# Fitting an antibody Fv to a helix and loops on a Dactylosporangium recombinase

This site posed a problem of mixed chemistry: exposed methionine, leucine, valine and proline side chains lay among charged residues of both signs and open backbone groups. They were spread over a helical stretch, loops and a little strand, so a binder had to accommodate oily and polar surface together. The target was a resolvase/invertase-type recombinase catalytic domain-containing protein from Dactylosporangium, and the sequence used may be a single domain of it.

Target sequence: MDANLPPLRAVIYLRQMTHVAECAAHADRHGYDTVDTVHDPDGVLLQELLNRAMLGELDVIVTWDYAGLPHNTVPRVELVEQSR

Starting Fv: VH: DVQLQESGPSLVKPSQTLSLTCSVTGDSVSRGFWSWIRKFPGNRLEYMGYVNYDGGTFYNPSLKSRISITRDTSKNQYYLDLNSVTTEDTATYYCANKAFEYWGQGTLVTVSA VL: DIVLTQSPATLSVTPGNSVSLSCRASQSVSSLLHWYQQKSHESPRLLIKAASTLLSGIPSRFSGSGSGTDFTLSINSVETEDFGMYFCQQLLNLPYTFGGGTKLEIK

Computed backbone of the complex, before any changes:
């Protein structure tokens, strides 16, 4: 990886704000530029977030344990609970 | 600035494998999604597939398992292999990034006996 | 696959006049539709992303509108450099698909 590349832009997506600190620490350890934290208890913001990813406005979605996000396709998704 | 450039042969015989390289500067093929698109005579565009940051792929079902997209992160290149070509595979081939903001200049590949 | 139907196939216009190009999707694509210009022997150039967002460096005479199934690319006061092919592309479902194009030519 070329060290001159800008950091990946991350959005933290949580259905509940429990574990927001753990997700932020995960993003920091990976050197991500966290550009937004989305609290979405009702799930109404998810499609807009996926649209932003499809349009290239973010690179990584970081979440604690929400498994309803696509994986390994679009966008890059990291579940912090499972990566511990 | 991201730049992409296709390279490979301009003439391929039927039944052979068409192999192309996309060279990338200004970004890393280890990050994001990297696509191949082709344009047939008559201006029809077809999305062929991608390779992503994790080595995962998507291939258009129209290509019926003839397609393989791979990458070499040390060379910052990704590749298209299209097996068992026919004259119907004659097209201009493009590489592009995920957002489709950056395209290679395209390379015409003619499949002819 | 989502089919995109562009109309008209060819549009002849005198420079200085305004035109609109149509793209109709076989099912809703929300706003996930791009517009491209392609001139002879060049790669596609992205003009409008997400139905209506003009890319940096694209002249303001270009604009896009629509959502769902009906989309329009508008060019106010066509200039000679605008002649060429225009394509729409949907990005909602894989495989991504393109329209058949509209050729914009001098009248």
């Amino acid at each position: 990886m070329d060290a001159n590349l800008p950091p990946l832009r991350a959005v933290i997506y949580l259905r509940q704000m429990t574990h927001v600190a753990e997700c932020a620490a995960h993003a920091d350890r990976h050197g991500y530029d966290t550009v937004d934290t989305v609290h979405d208890p009702d799930g109404v913001l998810l499609q807009e977030l996926l649209n932003r990813a499809m349009l290239g406005e973010l690179d990584v979605i970081v979440t604690w344990d929400y498994a309803g996000l696509p994986h390994n396709t679009v966008p890059r998704v990291e579940l912090v609970e499972q990566s511990r | 600035d991201v730049q992409l450039q296709e390279s490979g042969p301009s003439l391929v015989k039927p039944s052979q494998t068409l192999s192309l390289t996309c060279s990338v500067t200004g970004d890393s093929v280890s990050r994001g999604f990297w696509s191949w698109i082709r344009k047939f005579p008559g201006n029809r565009l077809e999305y062929m597939g991608y390779v992503n940051y994790d080595g995962g792929t998507f291939y258009n079902p129209s290509l019926k398992s003839r397609i393989s997209i791979t990458r070499d992160t040390s060379k910052n290149q990704y590749y298209l292999d299209l097996n068992s070509v026919t004259t119907e595979d004659t097209a201009t081939y493009y590489c592009a990034n995920k957002a489709f903001e950056y395209w290679g200049q395209g390379t015409l590949v003619t499949v002819s006996a | 696959d989502i089919v995109l139907t562009q109309s008209p196939a060819t549009l002849s216009v005198t420079p200085g006049n305004s035109v609109s190009l149509s793209c109709r999707a076989s099912q809703s694509v929300s706003s996930l539709l791009h517009w491209y210009q392609q001139k002879s022997h060049e790669s596609p150039r992205l003009l409008i992303k997400a139905a209506s967002t003009l890319l940096s460096g694209i002249p303001s005479r270009f604009s896009g509108s629509g959502s769902g199934t009906d989309f329009t690319l508008s060019i106010n006061s066509v200039e000679t450099e605008d002649f060429g092919m225009y394509f729409c592309q949907q990005l909602l479902n894989l495989p991504y698909t393109f329209g058949g194009g509209t050729k914009l030519e001098i009248k």

Binder residues carry the prefix HC (heavy chain) or LC (light chain), and residues without one belong to the target. Numbering runs sequentially along each chain and follows no antibody scheme. All structures and binding changes described here were computed predictions, not experimental observations.

In the starting model, HC Arg31 lay against Leu5 and Leu8 and hydrogen-bonded to the Pro6 backbone. HC Phe33 covered Thr73 and Val74, HC Tyr53 rested on Arg76, and HC Lys98 touched Val74 while hydrogen-bonding to the Ala53 backbone. Along the helix, LC Leu32 met Asn51 and Leu55, LC Ala50 met Leu55, and LC Tyr96 met Met54. Each mutant was built on and compared with the baseline, the best design up to that point.

## HC Asp27→Phe/Arg31→Tyr/Tyr50→Leu

The predicted effect of HC Asp27→Phe/Arg31→Tyr/Tyr50→Leu was negative. The mutant could not be placed reliably on the target, so its contacts were unknown. HC Asp27 had only grazed Leu5, and HC Tyr50 had grazed Asn72 and Thr73. HC Arg31, with its packing and hydrogen bond, had the most to lose, although the edits could not be separated.

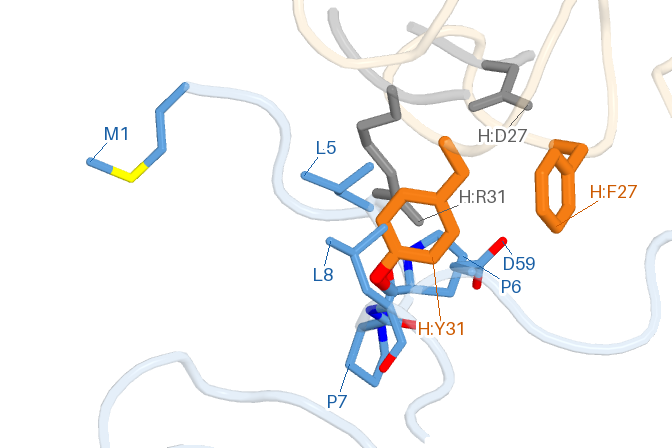
HC Arg31→Tyr/Asp27→Phe near Leu5, Pro6 and Leu8, with old side chains in gray, new ones in orange and target residues in blue. The close-ups each come from a single predicted structure, whose polar contacts are dashed; the description keeps to bonds found in a majority of the models.

## HC Gly26→Leu/Tyr53→Asp/Asp54→Glu

HC Gly26→Leu/Tyr53→Asp/Asp54→Glu was predicted to be strongly deleterious. No dependable complex emerged. HC Gly26 had been marginal to Leu5 and HC Asp54 had no stable partner, whereas HC Tyr53 had rested on Arg76. An aspartate might seem a natural match for that arginine, but it lacks the broad face of a ring, which may have mattered more.

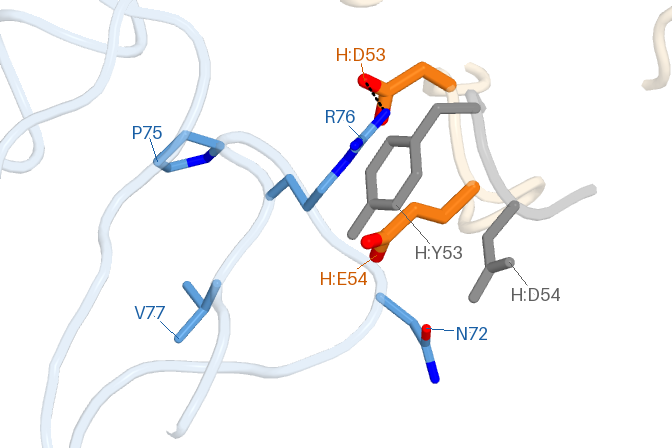
HC Tyr53→Asp/Asp54→Glu beside target Asn72, Pro75 and Arg76.

## HC Asp27→Ile/Ser30→Ile/Tyr50→Leu

The mutant HC Asp27→Ile/Ser30→Ile/Tyr50→Leu was computed to be highly unfavorable. Its placement was uncertain, and the old contacts did not explain the size of the loss. HC Ser30 had made no steady contact, and the other two residues had only skimmed the target.

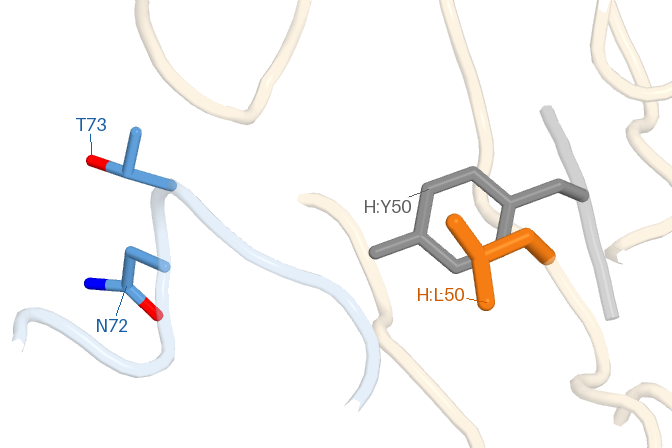
HC Tyr50→Leu with target Asn72 and Thr73.

## LC Leu33→Phe

LC Leu33→Phe was predicted to be beneficial and was carried into the baseline. Neither side chain made steady contact with the target, so direct interactions did not account for the gain. The larger residue may have adjusted the packing beneath CDR-L1, which presented the neighboring LC Leu32 to the helix.

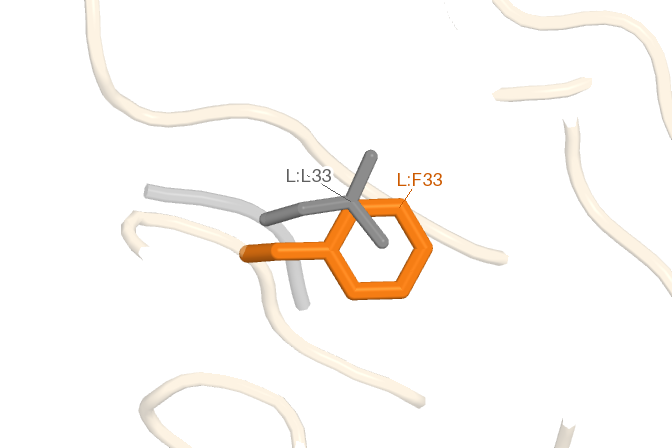
LC Leu33→Phe, with no target residue near enough to be drawn.

## LC Leu32→Asn

On its own, LC Leu32→Asn was predicted to be severely damaging. In the baseline, the leucine had nestled against Asn51, Met54 and Leu55, while the mutant gave no trustworthy bound arrangement. Asparagine is close to leucine in size, but its amide is costly to remove from water. The result suggested that this part of the helix needed nonpolar cover.

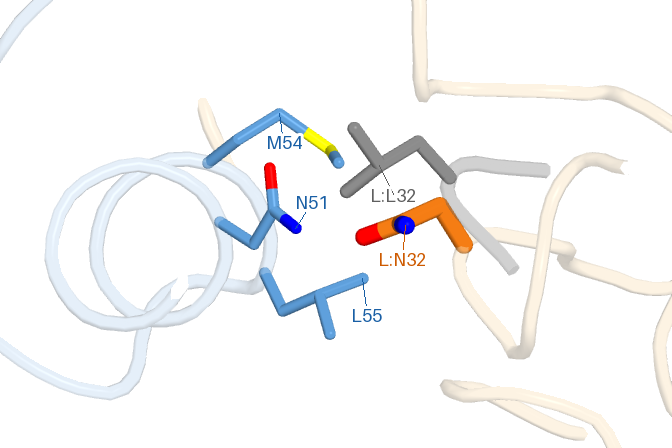
LC Leu32→Asn facing target Asn51, Met54 and Leu55.

## HC Gly32→His/Tyr53→Trp/Asp54→Glu

HC Gly32→His/Tyr53→Trp/Asp54→Glu had a large positive predicted effect, and all three edits joined the baseline. HC His32 reached Asp59, where glycine had made no lasting contact. HC Trp53 kept the contact with Arg76 and extended over Pro75, as suits an indole, which stacks well against proline. HC Glu54 had no steady partner, whereas the aspartate had brushed Asn72.

The surroundings shifted too. The HC Arg31 backbone gained a hydrogen bond to Arg76, HC Phe33 exchanged Thr73 and Pro75 for Met54, and HC Lys98 came close to the like-charged Arg9. The new rings were plausible sources of the gain, but neither was tested alone.

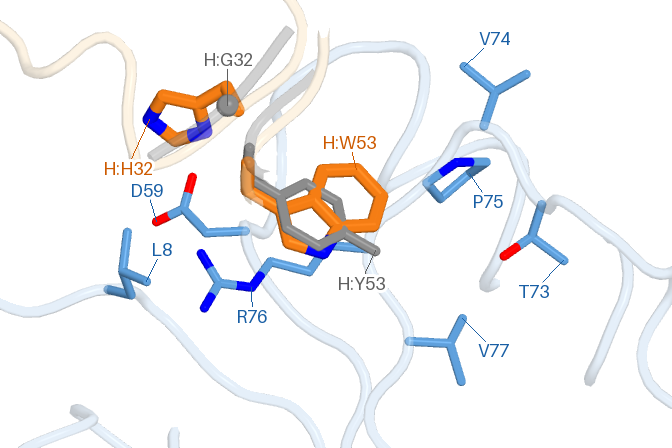
HC Tyr53→Trp/Gly32→His among target Asp59, Val74, Pro75 and Arg76.

## HC Arg31→Tyr/Tyr50→Phe/Phe100→Leu

HC Arg31→Tyr/Tyr50→Phe/Phe100→Leu was computed to be very unfavorable. HC Tyr31 retained Leu5 and Leu8, reached Met1 and hydrogen-bonded to the Asp2 backbone, but the bonds to Pro6 and Arg76 disappeared. HC Phe50 covered Val74 as the tyrosine had. Met54 lost both its faint contact with HC Phe100 and its packing against HC Phe33. New contacts at the target's N-terminus apparently did not repay these losses.

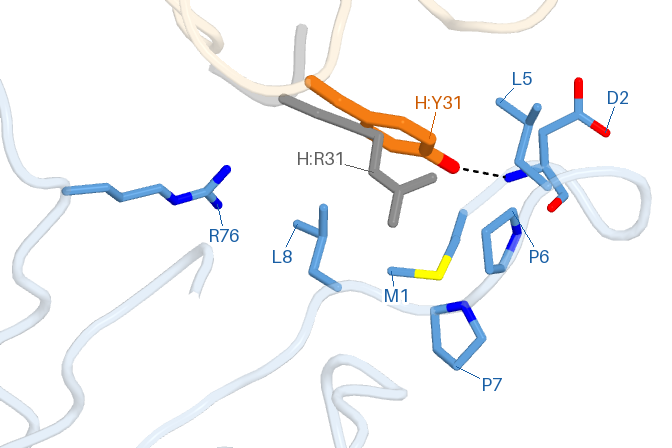
HC Arg31→Tyr with target Met1, Asp2, Leu5, Pro6, Leu8 and Arg76.

## HC Arg31→Leu/Ala99→Asn and LC Leu91→Val

Combining HC Arg31→Leu/Ala99→Asn with LC Leu91→Val was predicted to be strongly deleterious. The complex was too uncertain to read. Leucine could not reproduce the side-chain hydrogen bonding of HC Arg31. HC Asn99 put an amide where alanine had lightly touched Met54, Leu55 and Gly56, and LC Val91 shortened a side chain that had leaned on Met54. Any of these could have contributed.

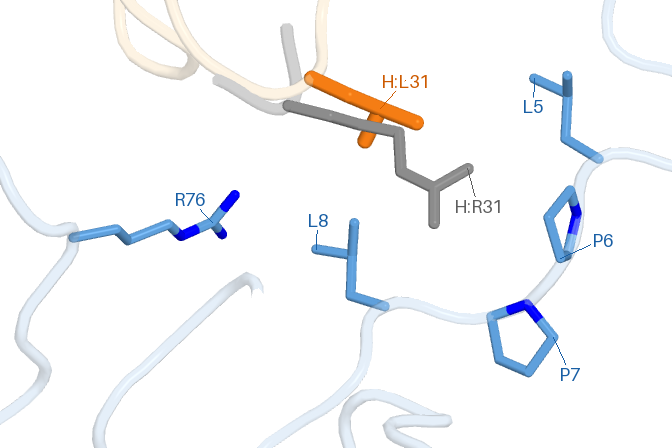
HC Arg31→Leu near target Leu5, Pro6, Leu8 and Arg76.

## HC Ser28→Tyr/Lys98→Tyr and LC Leu94→Ile

For HC Ser28→Tyr/Lys98→Tyr with LC Leu94→Ile, the predicted effect was large and negative. HC Tyr28 went beyond the serine's glancing contact, lying against Leu5 and Asp2 and hydrogen-bonding to the latter. However, HC Tyr98 merely rested on Gly56, where the lysine had formed a salt bridge with Asp59, and the LC edit loosened the contact with Val74. The salt bridge may have been worth more than relief from the nearby charge of Arg9.

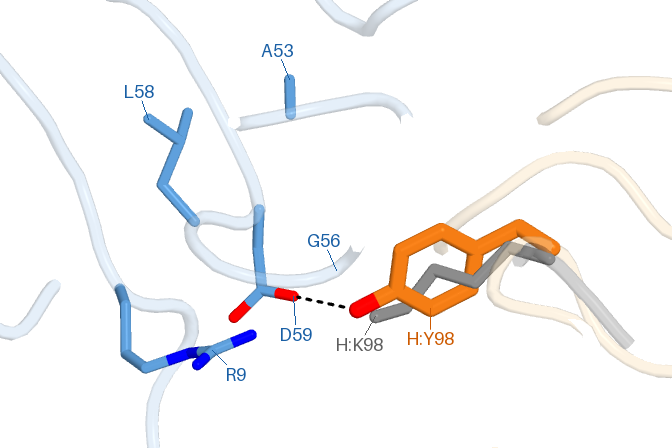
HC Lys98→Tyr alongside target Arg9, Gly56 and Asp59.

## HC Phe33→Trp/Ala99→Val

The pair HC Phe33→Trp/Ala99→Val was predicted to be advantageous, and both edits were kept in the baseline. HC Trp33 held on to Met54 and Val74 and added Pro75. HC Val99 turned alanine's light touch on Met54, Leu55 and Gly56 into firm contact with Leu55. Both edits enlarged a hydrophobic side chain beside nonpolar surface, which probably improved the fit, though their separate shares were unknown.

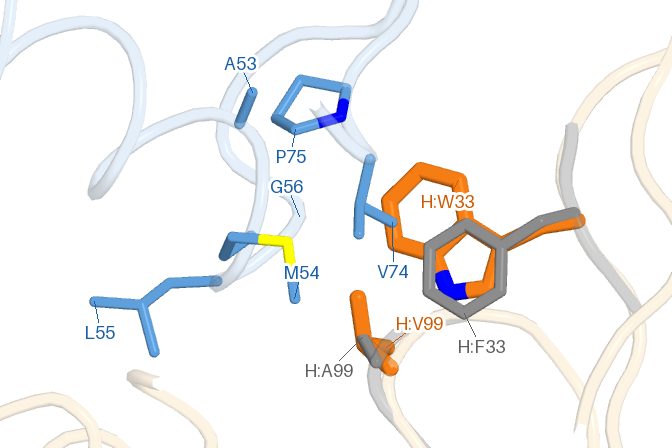
HC Phe33→Trp/Ala99→Val with target Met54, Leu55, Val74 and Pro75.

## HC Asp27→Tyr/Arg31→Trp

HC Asp27→Tyr/Arg31→Trp was predicted to be highly damaging. No reliable binding geometry was found. HC Asp27 had been peripheral, while HC Arg31 had spanned Leu5 and Leu8 and bonded to the Pro6 backbone. A rigid indole may have been a poor substitute for arginine's flexible stem and polar tip, although losing the aspartate could also have mattered.

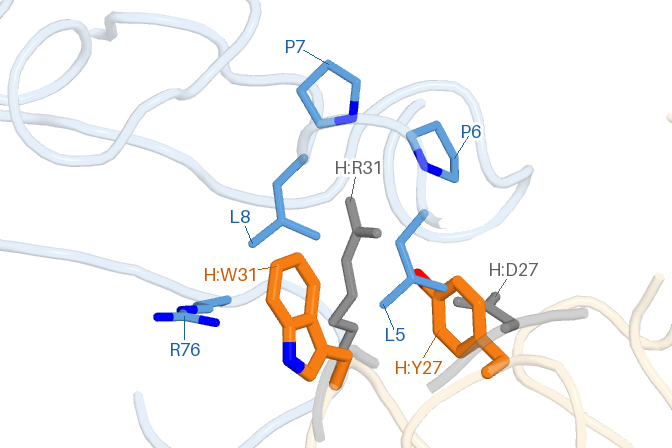
HC Arg31→Trp/Asp27→Tyr beside target Leu5, Pro6 and Leu8.

## HC Tyr50→Phe and LC Ala50→Thr/Tyr96→Thr

Together, HC Tyr50→Phe and LC Ala50→Thr/Tyr96→Thr were computed to be strongly unfavorable. HC Phe50 preserved the Val74 contact, but LC Thr50 only skimmed Leu55, where alanine had fitted closely. Met54 lost its contacts with LC Tyr96 and HC Trp33. Although LC Leu32 picked up Met54 and HC Trp53 picked up Val74, poorer coverage of the helix was a likely cause.

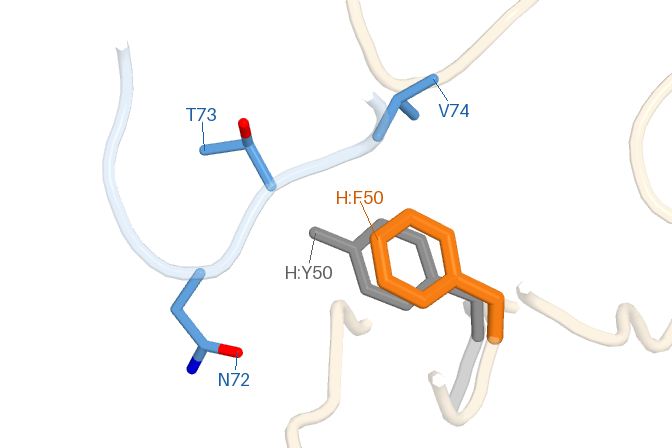
HC Tyr50→Phe next to target Asn72, Thr73 and Val74.

## HC Arg31→Leu/Trp33→Val and LC Leu32→Gly

A large negative effect was predicted for HC Arg31→Leu/Trp33→Val with LC Leu32→Gly. The mutant had no well-defined position on the target. The replaced side chains had engaged the N-terminal loop, the surface from Met54 across to Val74 and Pro75, and the helix at Asn51 and Leu55. Shrinking them all probably removed support across the site.

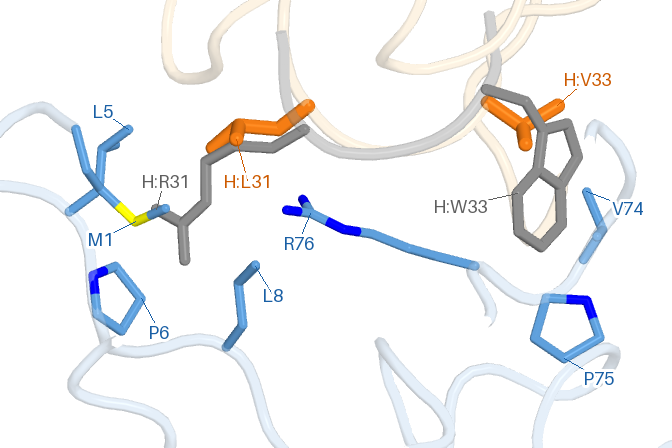
HC Arg31→Leu/Trp33→Val with target Leu5, Leu8, Val74 and Pro75.

## LC Leu32→Gln/Tyr96→His

LC Leu32→Gln/Tyr96→His was predicted to be deleterious. LC Gln32 maintained contact with Asn51 and Leu55 and added a hydrogen bond to the Asn51 backbone, while the smaller LC His96 scarcely reached Met54. The new bond seemingly failed to offset the weaker methionine contact or the cost of burying more polar groups.

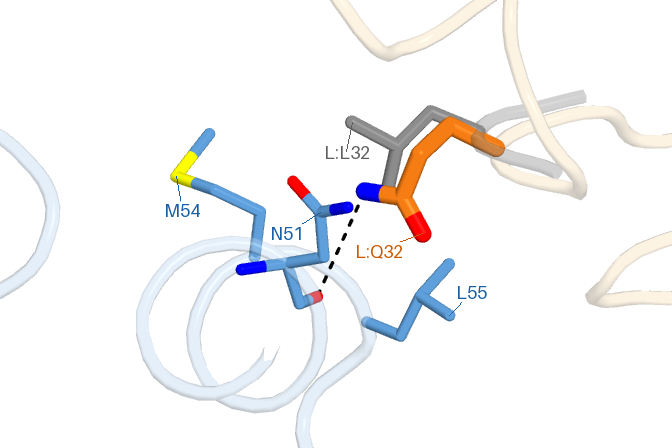
LC Leu32→Gln opposite target Asn51, Met54 and Leu55.

## HC Ser28→Pro/Tyr50→Asn and LC Leu32→Pro

The mutant carrying HC Ser28→Pro/Tyr50→Asn and LC Leu32→Pro was computed to be unfavorable. HC Pro28 sat more closely on Leu5 than serine had, and LC Ser30 gained a hydrogen bond to Asn51. Against that, HC Asn50 hardly reached Val74, and LC Pro32 kept Asn51 but let go of Leu55. The lost hydrophobic contacts may have dominated, and the prolines could also have strained their loops.

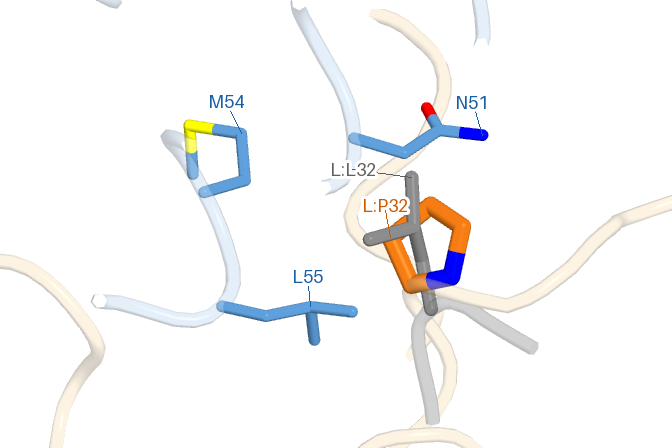
LC Leu32→Pro near target Asn51, Met54 and Leu55.

## HC Tyr50→Ser/Trp53→Val

HC Tyr50→Ser/Trp53→Val was predicted to be severely damaging. HC Ser50 no longer reached Val74, which also lost LC Leu94, and HC Val53 kept Arg76 but not Pro75. HC Phe58 gained a contact with Asn72, but this apparently did not make up for stripping the aromatic cover from that target loop.

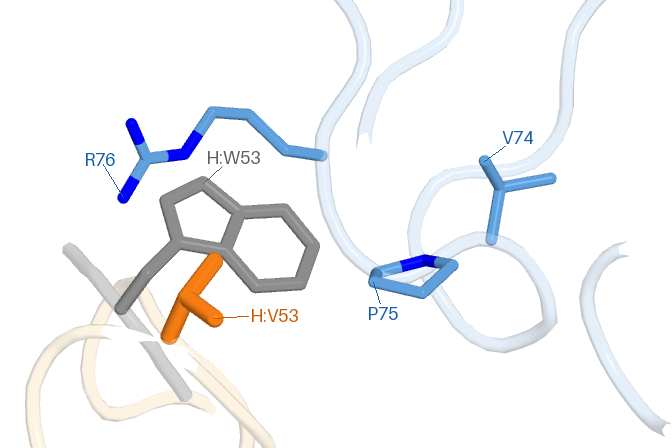
HC Trp53→Val with target Val74, Pro75 and Arg76.

## The resulting design: HC Gly32→His/Phe33→Trp/Tyr53→Trp/Asp54→Glu/Ala99→Val and LC Leu33→Phe

The best design was the baseline established by HC Phe33→Trp/Ala99→Val. Its accumulated edits were predicted to be strongly beneficial relative to the starting Fv, and its interface was modelled with confidence.

Final Fv: VH: DVQLQESGPSLVKPSQTLSLTCSVTGDSVSRHWWSWIRKFPGNRLEYMGYVNWEGGTFYNPSLKSRISITRDTSKNQYYLDLNSVTTEDTATYYCANKVFEYWGQGTLVTVSA VL: DIVLTQSPATLSVTPGNSVSLSCRASQSVSSLFHWYQQKSHESPRLLIKAASTLLSGIPSRFSGSGSGTDFTLSINSVETEDFGMYFCQQLLNLPYTFGGGTKLEIK

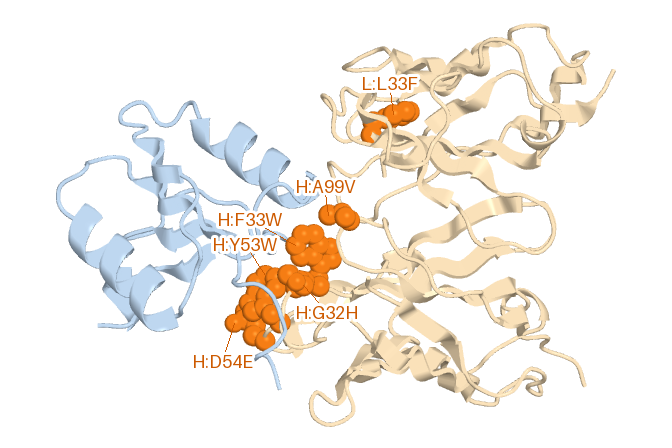
The whole final complex, with the target in pale blue, the binder in pale orange and side chains that differ from the start as orange spheres.

## What this target wants from a binder

The predictions favored broad aromatic cover over the loop at Val74, Pro75 and Arg76. HC Trp33, HC Tyr50 and HC Trp53 supplied it, with help from LC Leu94. On the helix, they favored hydrophobic partners: LC Leu32, LC Ala50 and HC Val99 for Leu55, and LC Tyr96 and HC Trp33 for Met54.

The preferred polar contacts were specific. HC Arg31 combined packing against Leu5 and Leu8 with a hydrogen bond to the Pro6 backbone, and every mutant that replaced it was predicted to be deleterious. Asp59 was met by HC His32 and by a salt bridge from HC Lys98, despite the nearby Arg9. Away from the interface, LC Phe33 was preferred to leucine. Only that preference and the one for LC Leu32 over asparagine came from single edits, so the rest remained inferences from combinations.

The predictions argued against shrinking the interface aromatics, placing polar side chains against Met54 and Leu55, and exchanging HC Arg31 or HC Lys98 for hydrophobic or aromatic residues. Mutants that gained hydrogen bonds to Asp2 or Asn51 while giving up established contacts were still computed to be unfavorable. The favored route kept the charged anchors and enlarged side chains that already faced the target's nonpolar surface.